User: One phenylalanine on my target is touched by both chains of an antibody Fv design. The target is a bacterial polymerase/histidinol phosphatase N-terminal domain-containing protein.

Target sequence: MVYDFHTHTLLSDGEFSPIELIRRALVNNYRAIALTDHASLGELPRIIQETTEACALARSHWNIFAIPGIELTHVPAYAIAEAAKKAKELGAWIVVVHGERE

Starting Fv: VH: EVQLVQSGGGLVQPGRSLRLSCTASGFDFSFFYMSWVRQAPGKGLEWVGFIDDAADGYTTEYAASVKGRFTISRDDSKSIAYLQMNSLKTEDTAVYYCTRLTLVSAYWGQGTLVTVSS VL: DVVMTQSPLSLPVTPGEPASISCRSSQSVEEVFGYPRLDWYLQKPGQSPQLLIYLASFRASGVPDRFSGSGSGTDFTLKISRVEAEDVGVYYCMQKTEDYRATFGPGTKVDIK

The two are predicted to dock like this:
């Protein structure tokens, strides 16, 4: 079984729309994928909403565990814990903390 | 609307065979593995086995209690899953359910009674 | 082979009161992205089982928020904050493996006193 915990779509710096990325993962025999686009604080609601909708649609049509997430990017170190909590409240199932500091 | 409609079943003598069918609608059957679960009268639920989709080569696995006697198959063109039960024993008496299970959802057929009795 | 147990096996309740059902696995339940592959089902009298909780803590579509699940590793709990008459039936926990094998607990019969 193949998992990918850390992926990016056109919502940030990836090449594919959320649903197309999930479909490509399915074709490559992935059973689970997390959509974890780069996000700053202002982008959280939009990115989480769009990945949530794409993941739910994919799960309704295909046997793949697709979950919405984000990768916190350009978030000041002192705000990371609160931003991660906000992302979870907005519906992210996984939060990746990028090594970047501002 | 996702539906799983079961057919087959009935009363059979020990040693005989029976085939159950599960017709799926409301979703693309070819993308999902299908499972069978049974429930003996007055007892709990027991997993029987599954059949995977074409992308994973239609692989099957079975519970030890039925392995070698039961065969799960599917016809994706008709959206039907099958349970072939050979060499039936009285302990195989149960309601048999077909299911579509994922990590986040479950759909169950209405159940089909199989009674194995002399 | 994974063995699942449940406690209690029989749970008489009064409507409006809370209920709690325990599920224990003989082996640590497998996870996906840190979420345990542990489901809860309700089988109402005369019906097929229905999914209540998946991945230990997520409510299935249409399930009231009085149902909640928790746990990790080998120990899991289903709670009903205020039991209603339509909650009568048998509750099963079920663990799943990465290769789609599944094991049900023995069931907990919830009935009105």
């Amino acid at each position: 079984m193949v998992y990918d915990f850390h992926t990016h779509t056109l919502l940030s710096d990836g090449e594919f729309s959320p649903i197309e990325l999930i479909r490509r993962a399915l074709v490559n025999n992935y059973r689970a994928i997390a959509l974890t686009d780069h996000a700053s604080l202002g982008e959280l609601p939009r990115i989480i909403q769009e990945t949530t909708e794409a993941c739910a649609l994919a799960r309704s049509h295909w046997n793949i565990f697709a979950i919405p997430g984000i990768e916190l990017t350009h978030v000041p170190a002192y705000a990371i814990a609160e931003a991660a909590k906000k992302a979870k409240e907005l519906g992210a199932w996984i939060v990746v903390v990028h090594g970047e500091r501002e | 609307e996702v539906q799983l409609v079961q057919s087959g079943g009935g009363l059979v003598q020990p040693g005989r065979s029976l085939r159950l069918s599960c017709t799926a609608s409301g979703f693309d059957f070819s993308f999902f593995y299908m499972s069978w679960v049974r429930q003996a009268p007055g007892k709990g639920l027991e997993w029987v086995g599954f059949i995977d989709d074409a992308a994973d080569g239609y692989t099957t696995e079975y519970a030890a209690s039925v392995k070698g006697r039961f065969t799960i198959s599917r016809d994706d063109s008709k959206s039907i899953a099958y349970l072939q039960m050979n060499s039936l024993k009285t302990e195989d008496t149960a309601v048999y359910y077909c299911t579509r299970l994922t990590l986040v959802s479950a759909y169950w057929g209405q159940g089909t009674l199989v009674t194995v009795s002399s | 082979d994974v063995v699942m147990t449940q406690s209690p096996l029989s749970l008489p309740v009064t409507p409006g009161e809370p209920a709690s059902i325990s599920c224990r696995s003989s082996q640590s339940v497998e996870e996906v992205f840190g979420y345990p592959r542990l489901d809860w089902y309700l089988q109402k009298p005369g019906q097929s089982p229905q999914l209540l909780i998946y991945l230990a803590s997520f409510r299935a579509s249409g399930v009231p928020d009085r149902f909640s699940g928790s746990g990790s590793g080998t120990d899991f709990t289903l709670k009903i904050s205020r039991v209603e008459a339509e909650d009568v039936g048998v509750y099963y926990c079920m663990q799943k493996t990465e290769d789609y094998r599944a094991t049900f607990g023995p069931g907990t019969k919830v009935d009105i006193k």

What surrounds that phenylalanine?

Model: It is target Phe65, numbering sequentially along each chain, and it meets heavy Leu103 and Val104 and light Val32, Phe33 and Leu55. Residues marked heavy or light belong to the binder. Every structure and binding effect here is computed, not measured.

User: Which way, if any, does light Val32Ile move binding?

Model: Downward, by prediction. The valine rests against target Tyr3 and Phe65. Isoleucine's extra carbon may crowd those rings, but the mutant has no reliable structure to show it.

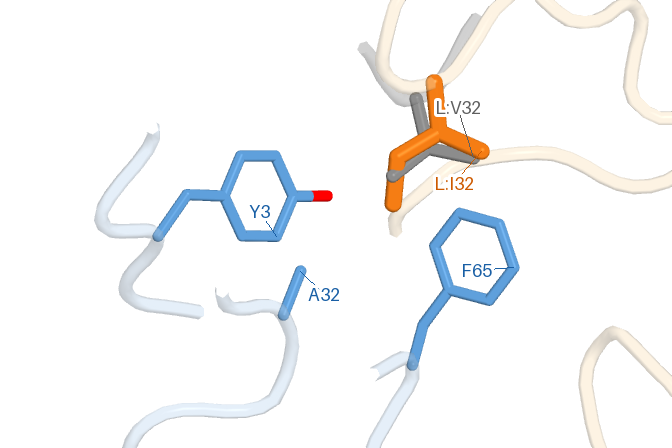
Light Val32Ile near target Tyr3 and Phe65, with the old side chain gray, the new one orange and target residues blue. Each close-up shows one of several predicted models, with close polar atoms joined by dashes; the text goes by what most predictions agree on, which may be fewer bonds.

User: Is light Leu55Gly predicted to make the binder stick better?

Model: No, predicted binding is worse. The mutant's placement is uncertain, but glycine has no side chain to replace leucine against target Phe65, so lost hydrophobic contact is a likely cause.

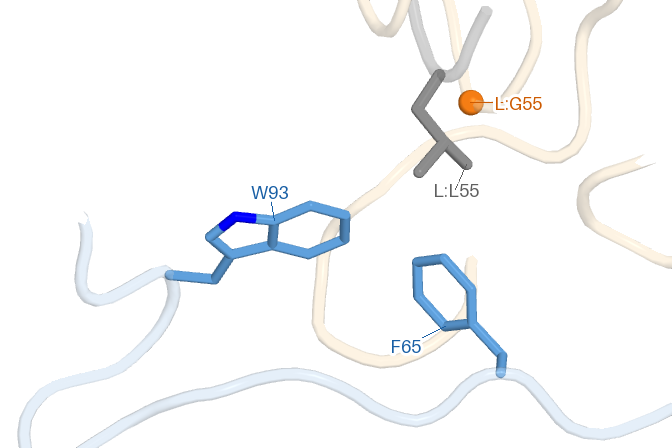
Light Leu55Gly near target Phe65 and Trp93.

User: Rate light Phe33Leu: helps, hurts, or neutral?

Model: It hurts, as modelled. The ring nestles among target Phe5, Ala32, Ile33, Ala34, Phe65 and Ile67. Leucine probably fills this hydrophobic pocket less fully, though its own contacts are unresolved.

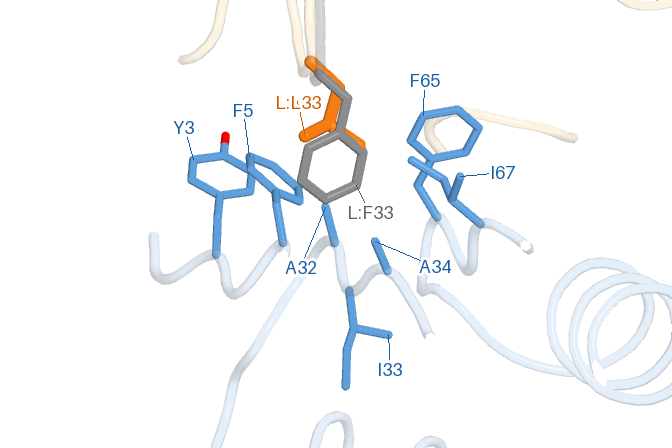
Light Phe33Leu among target Phe5, Ala34, Phe65 and Ile67.

User: Would light Val32Leu be expected to bind less well than the incumbent, the best design so far?

Model: Yes, weaker binding is expected. No dependable complex emerges, but as with isoleucine, the space by target Tyr3 and Phe65 may be too tight. The starting design remains the incumbent.

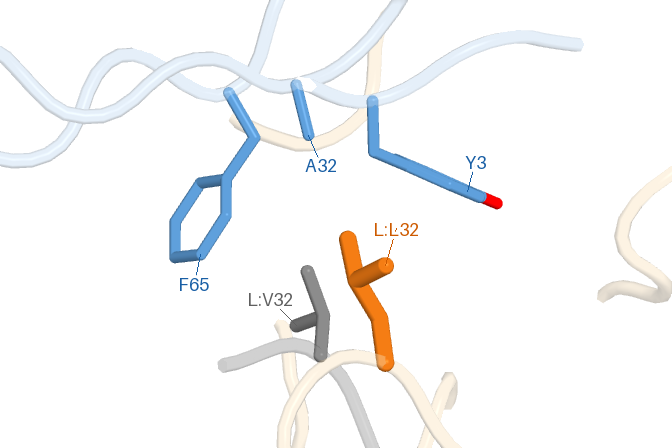
Light Val32Leu near target Tyr3, Ala32 and Phe65.

User: Where does binding go with heavy Val104Phe plus light Val32Ile, Tyr54Phe and Leu55Phe?

Model: Down, in the prediction. Heavy Val104, light Val32 and light Leu55 all touch target Phe65, while light Tyr54 grazes target Trp93. Added bulk could crowd this patch, but the new arrangement is uncertain and the blame cannot be divided.

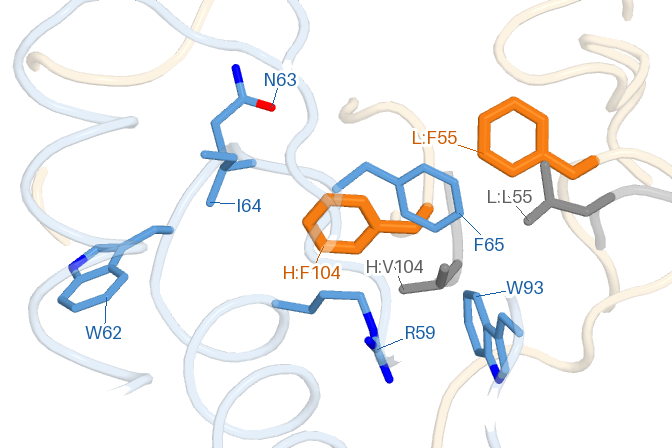
Heavy Val104Phe and light Leu55Phe near target Arg59, Phe65 and Trp93.

User: Does light Tyr35Phe improve the modelled grip?

Model: Yes, predicted binding improves. Tyrosine lies against target Trp93 and hydrogen-bonds to its backbone. Phenylalanine gives up that bond but touches both Trp93 and Phe65, and light Glu98 gains a hydrogen bond to target Tyr3. Without the hydroxyl, the ring may settle better into this aromatic patch. This mutant becomes the incumbent.

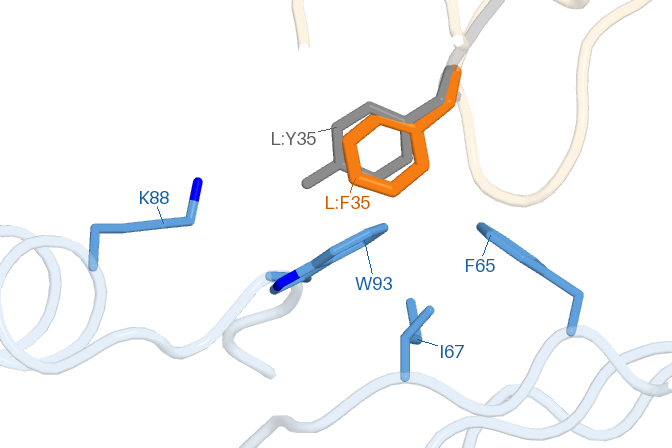
Light Tyr35Phe near target Phe65, Ile67 and Trp93.

User: How do you rate heavy Phe32Gln and Tyr33Leu with light Tyr54Val and Glu98Asp?

Model: They hurt predicted binding badly. In the incumbent, heavy Phe32 covers target His61, Trp62 and Asn63, heavy Tyr33 meets Asn63, light Tyr54 meets Trp93, and light Glu98 bonds to Tyr3. Removing the aromatic rings plausibly costs contact, but the mutant cannot be placed reliably and no swap is isolated.

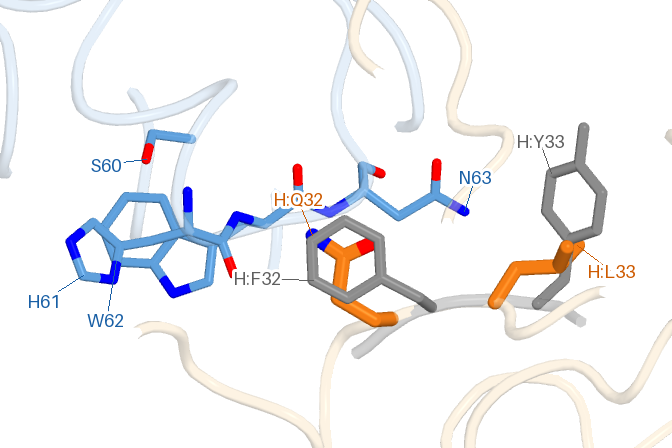
Heavy Phe32Gln and Tyr33Leu near target His61, Trp62 and Asn63.

User: Is light Val32Leu expected to weaken binding now that light Phe35 is present?

Model: Yes, much weaker binding is predicted. The valine still adjoins target Tyr3 and Phe65, and crowding remains a reasonable guess without a trustworthy model of the leucine.

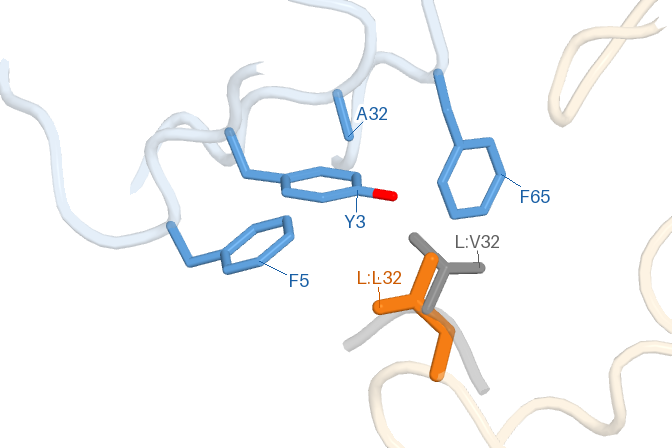
Light Val32Leu near target Tyr3, Phe5 and Phe65.

User: In what direction do heavy Phe31Pro and Leu103Trp with light Phe33Leu and Phe35Val move binding?

Model: Sharply downward, as computed. They remove the heavy Phe31 ring from target Leu26 and Trp62, the light Phe33 ring from its pocket and the light Phe35 ring from target Trp93, while adding bulk beside target Phe65. The new contacts are unknown. Light Phe33Leu is unfavorable alone, but the others may contribute.

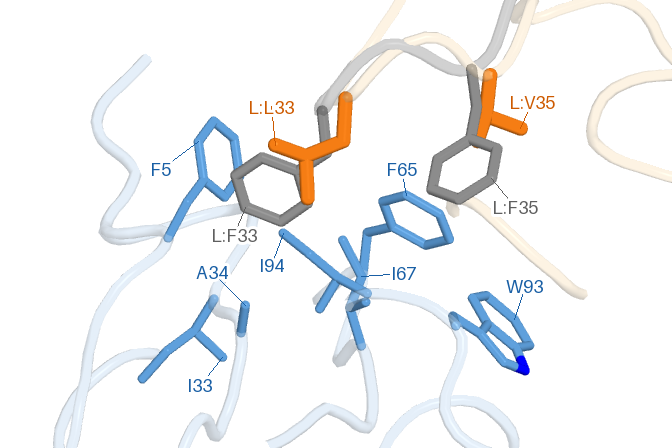
Light Phe33Leu and Phe35Val near target Phe5, Phe65, Ile67 and Trp93.

User: Is the binder expected to hold better with heavy Phe31Leu?

Model: No, it is predicted to hold worse. Phenylalanine presses on target Leu26 and Trp62, whereas leucine only brushes His61, Trp62 and Asn63. A new hydrogen bond from heavy Asp56 to target Asn29 apparently fails to compensate.

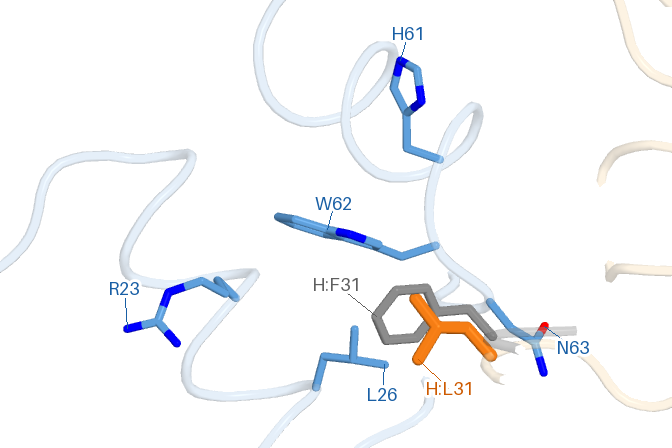
Heavy Phe31Leu near target Leu26, His61, Trp62 and Asn63.

User: Is heavy Leu103Gln helpful, harmful or neutral?

Model: Helpful, by prediction. Glutamine keeps leucine's contact with target Phe65, and light Tyr100 gains a hydrogen bond to target Asn63. Glutamine's methylenes can lie against a ring while its amide tolerates water, which may suit this spot, though the benefit could be indirect. The swap joins light Phe35 in the incumbent.

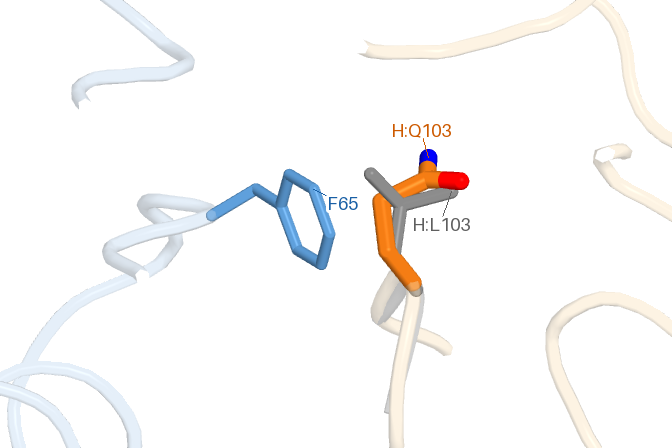
Heavy Leu103Gln beside target Phe65.

User: Would heavy Phe31Leu be predicted to bind less well than this new incumbent?

Model: Yes, weaker binding is expected. Contact with target Leu26 and Trp62 again gives way to glancing touches, suggesting that leucine lacks the reach to span them.

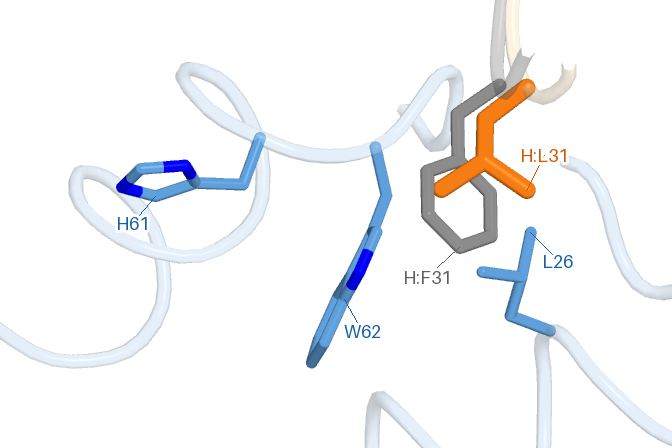
Heavy Phe31Leu near target Leu26, His61 and Trp62.

User: Which way does binding shift with heavy Ala55Gln and Asp56Ala plus light Leu55Val and Glu98Asp?

Model: Upward, in the prediction. Heavy Gln55 reaches the backbone of target Leu26 with a hydrogen bond, where alanine only skims Asn29 and Arg31. Heavy Ala56 gives up a salt bridge to target Arg31. Light Val55 still touches target Phe65, light Asp98 keeps the bond to target Tyr3, and light Phe35 gains contact with target Ile67. The gains may outweigh the lost bridge, but no single swap can take the credit. All four enter the incumbent.

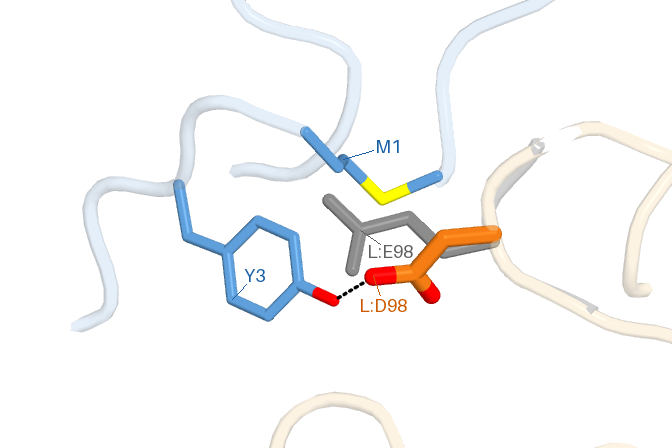
Light Glu98Asp near target Met1 and Tyr3.

User: Is heavy Phe32Val predicted to make it stick better?

Model: No, modelled binding is worse. Valine keeps target Trp62 and Asn63 but loses His61, probably because it is too short. Heavy Asp28 gains a hydrogen bond to target Trp62 and heavy Gln55 meets target Val27, seemingly without making up the difference.

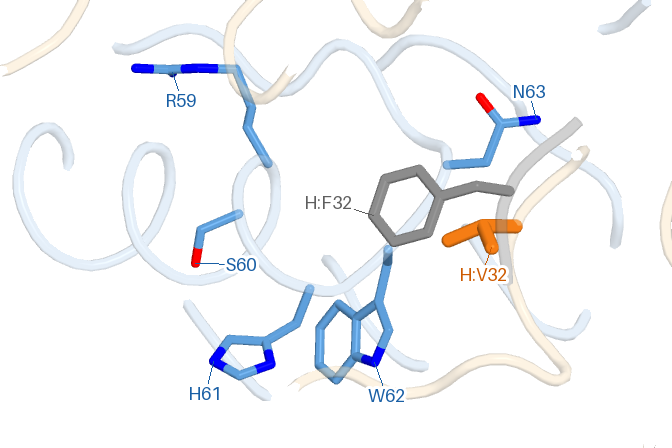
Heavy Phe32Val near target His61, Trp62 and Asn63.

User: What is your rating for light Asp98Ala?

Model: About neutral, as predicted. Alanine still touches target Met1 but cannot hydrogen-bond to Tyr3, which suggests that bond adds little overall. The incumbent keeps its aspartate.

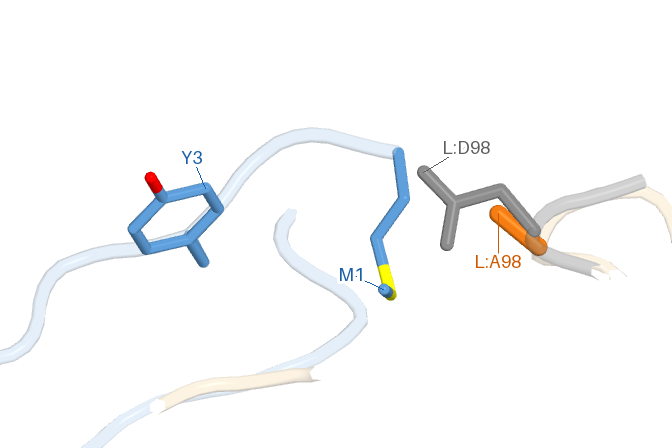
Light Asp98Ala near target Met1 and Tyr3.

User: Would heavy Phe32Tyr be expected to bind less well than the incumbent?

Model: Yes, far weaker binding is predicted. Tyrosine adds a hydrogen bond to the backbone of target His61 but loses Asn63, and neighboring heavy Phe31 comes off target Leu26. Accommodating the hydroxyl may displace the loop.

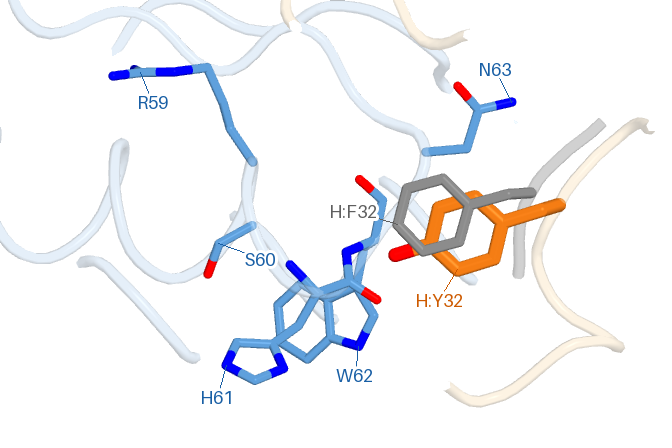
Heavy Phe32Tyr near target His61, Trp62 and Asn63.

User: Where do heavy Phe31Trp and Gln55Lys with light Val32Tyr and Phe33Thr take binding?

Model: Steeply downward, by prediction. Heavy Trp31 keeps target Leu26 and Trp62, but heavy Lys55 loses the backbone bond to Leu26. Light Tyr32 trades target Phe65 for Met1 and makes a backbone hydrogen bond with Tyr3, while light Asp98 loses its bond there. Light Thr33 retains only target Phe5 from the whole pocket. That vacancy is a plausible cause, though the swaps are not separated.

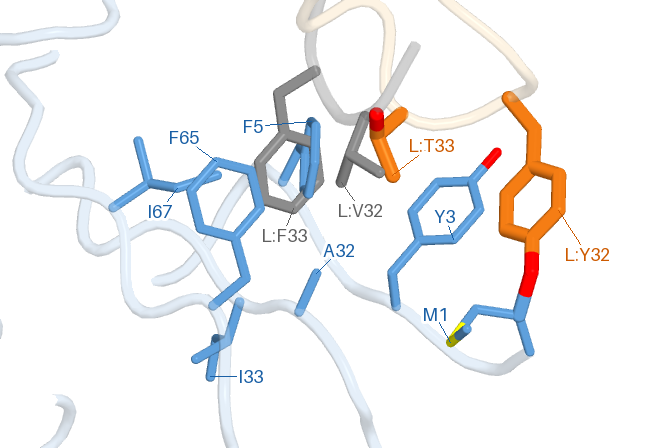
Light Phe33Thr and Val32Tyr near target Met1, Tyr3, Phe5 and Phe65.

User: Which design is best overall?

Model: The incumbent carrying heavy Ala55Gln, Asp56Ala and Leu103Gln with light Tyr35Phe, Leu55Val and Glu98Asp. It is predicted to bind far better than the start, with moderate confidence in the modelled interface.

Its sequence: VH: EVQLVQSGGGLVQPGRSLRLSCTASGFDFSFFYMSWVRQAPGKGLEWVGFIDDAQAGYTTEYAASVKGRFTISRDDSKSIAYLQMNSLKTEDTAVYYCTRLTQVSAYWGQGTLVTVSS VL: DVVMTQSPLSLPVTPGEPASISCRSSQSVEEVFGFPRLDWYLQKPGQSPQLLIYVASFRASGVPDRFSGSGSGTDFTLKISRVEAEDVGVYYCMQKTDDYRATFGPGTKVDIK

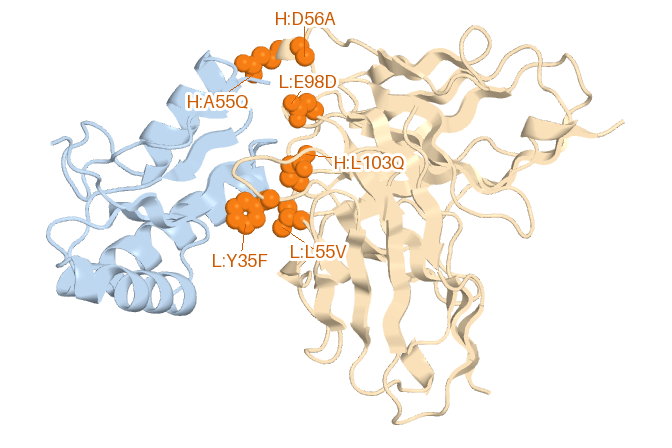
The whole final complex, with the target pale blue, the binder pale orange and side chains that differ from the start as orange spheres.

User: What does this target want from a binder?

Model: The predictions favor closely fitted hydrophobic cover around target Phe65. That means phenylalanine at light 33 for the pocket by target Phe5 and Ile67, phenylalanine at light 35 against target Trp93, a compact valine at light 32, and an aliphatic side chain at light 55. Around target Trp62, they favor phenylalanines at heavy 31 and 32.

Glutamine is preferred to leucine at heavy 103. At heavy 55 it offers a bond to the target backbone, though its separate value is untested, and light 98 appears able to spare its hydrogen bond. The predictions argue against enlarging light 32, stripping light 55 to glycine, shrinking the rings at light 33, heavy 31 or heavy 32, and adding a hydroxyl at heavy 32.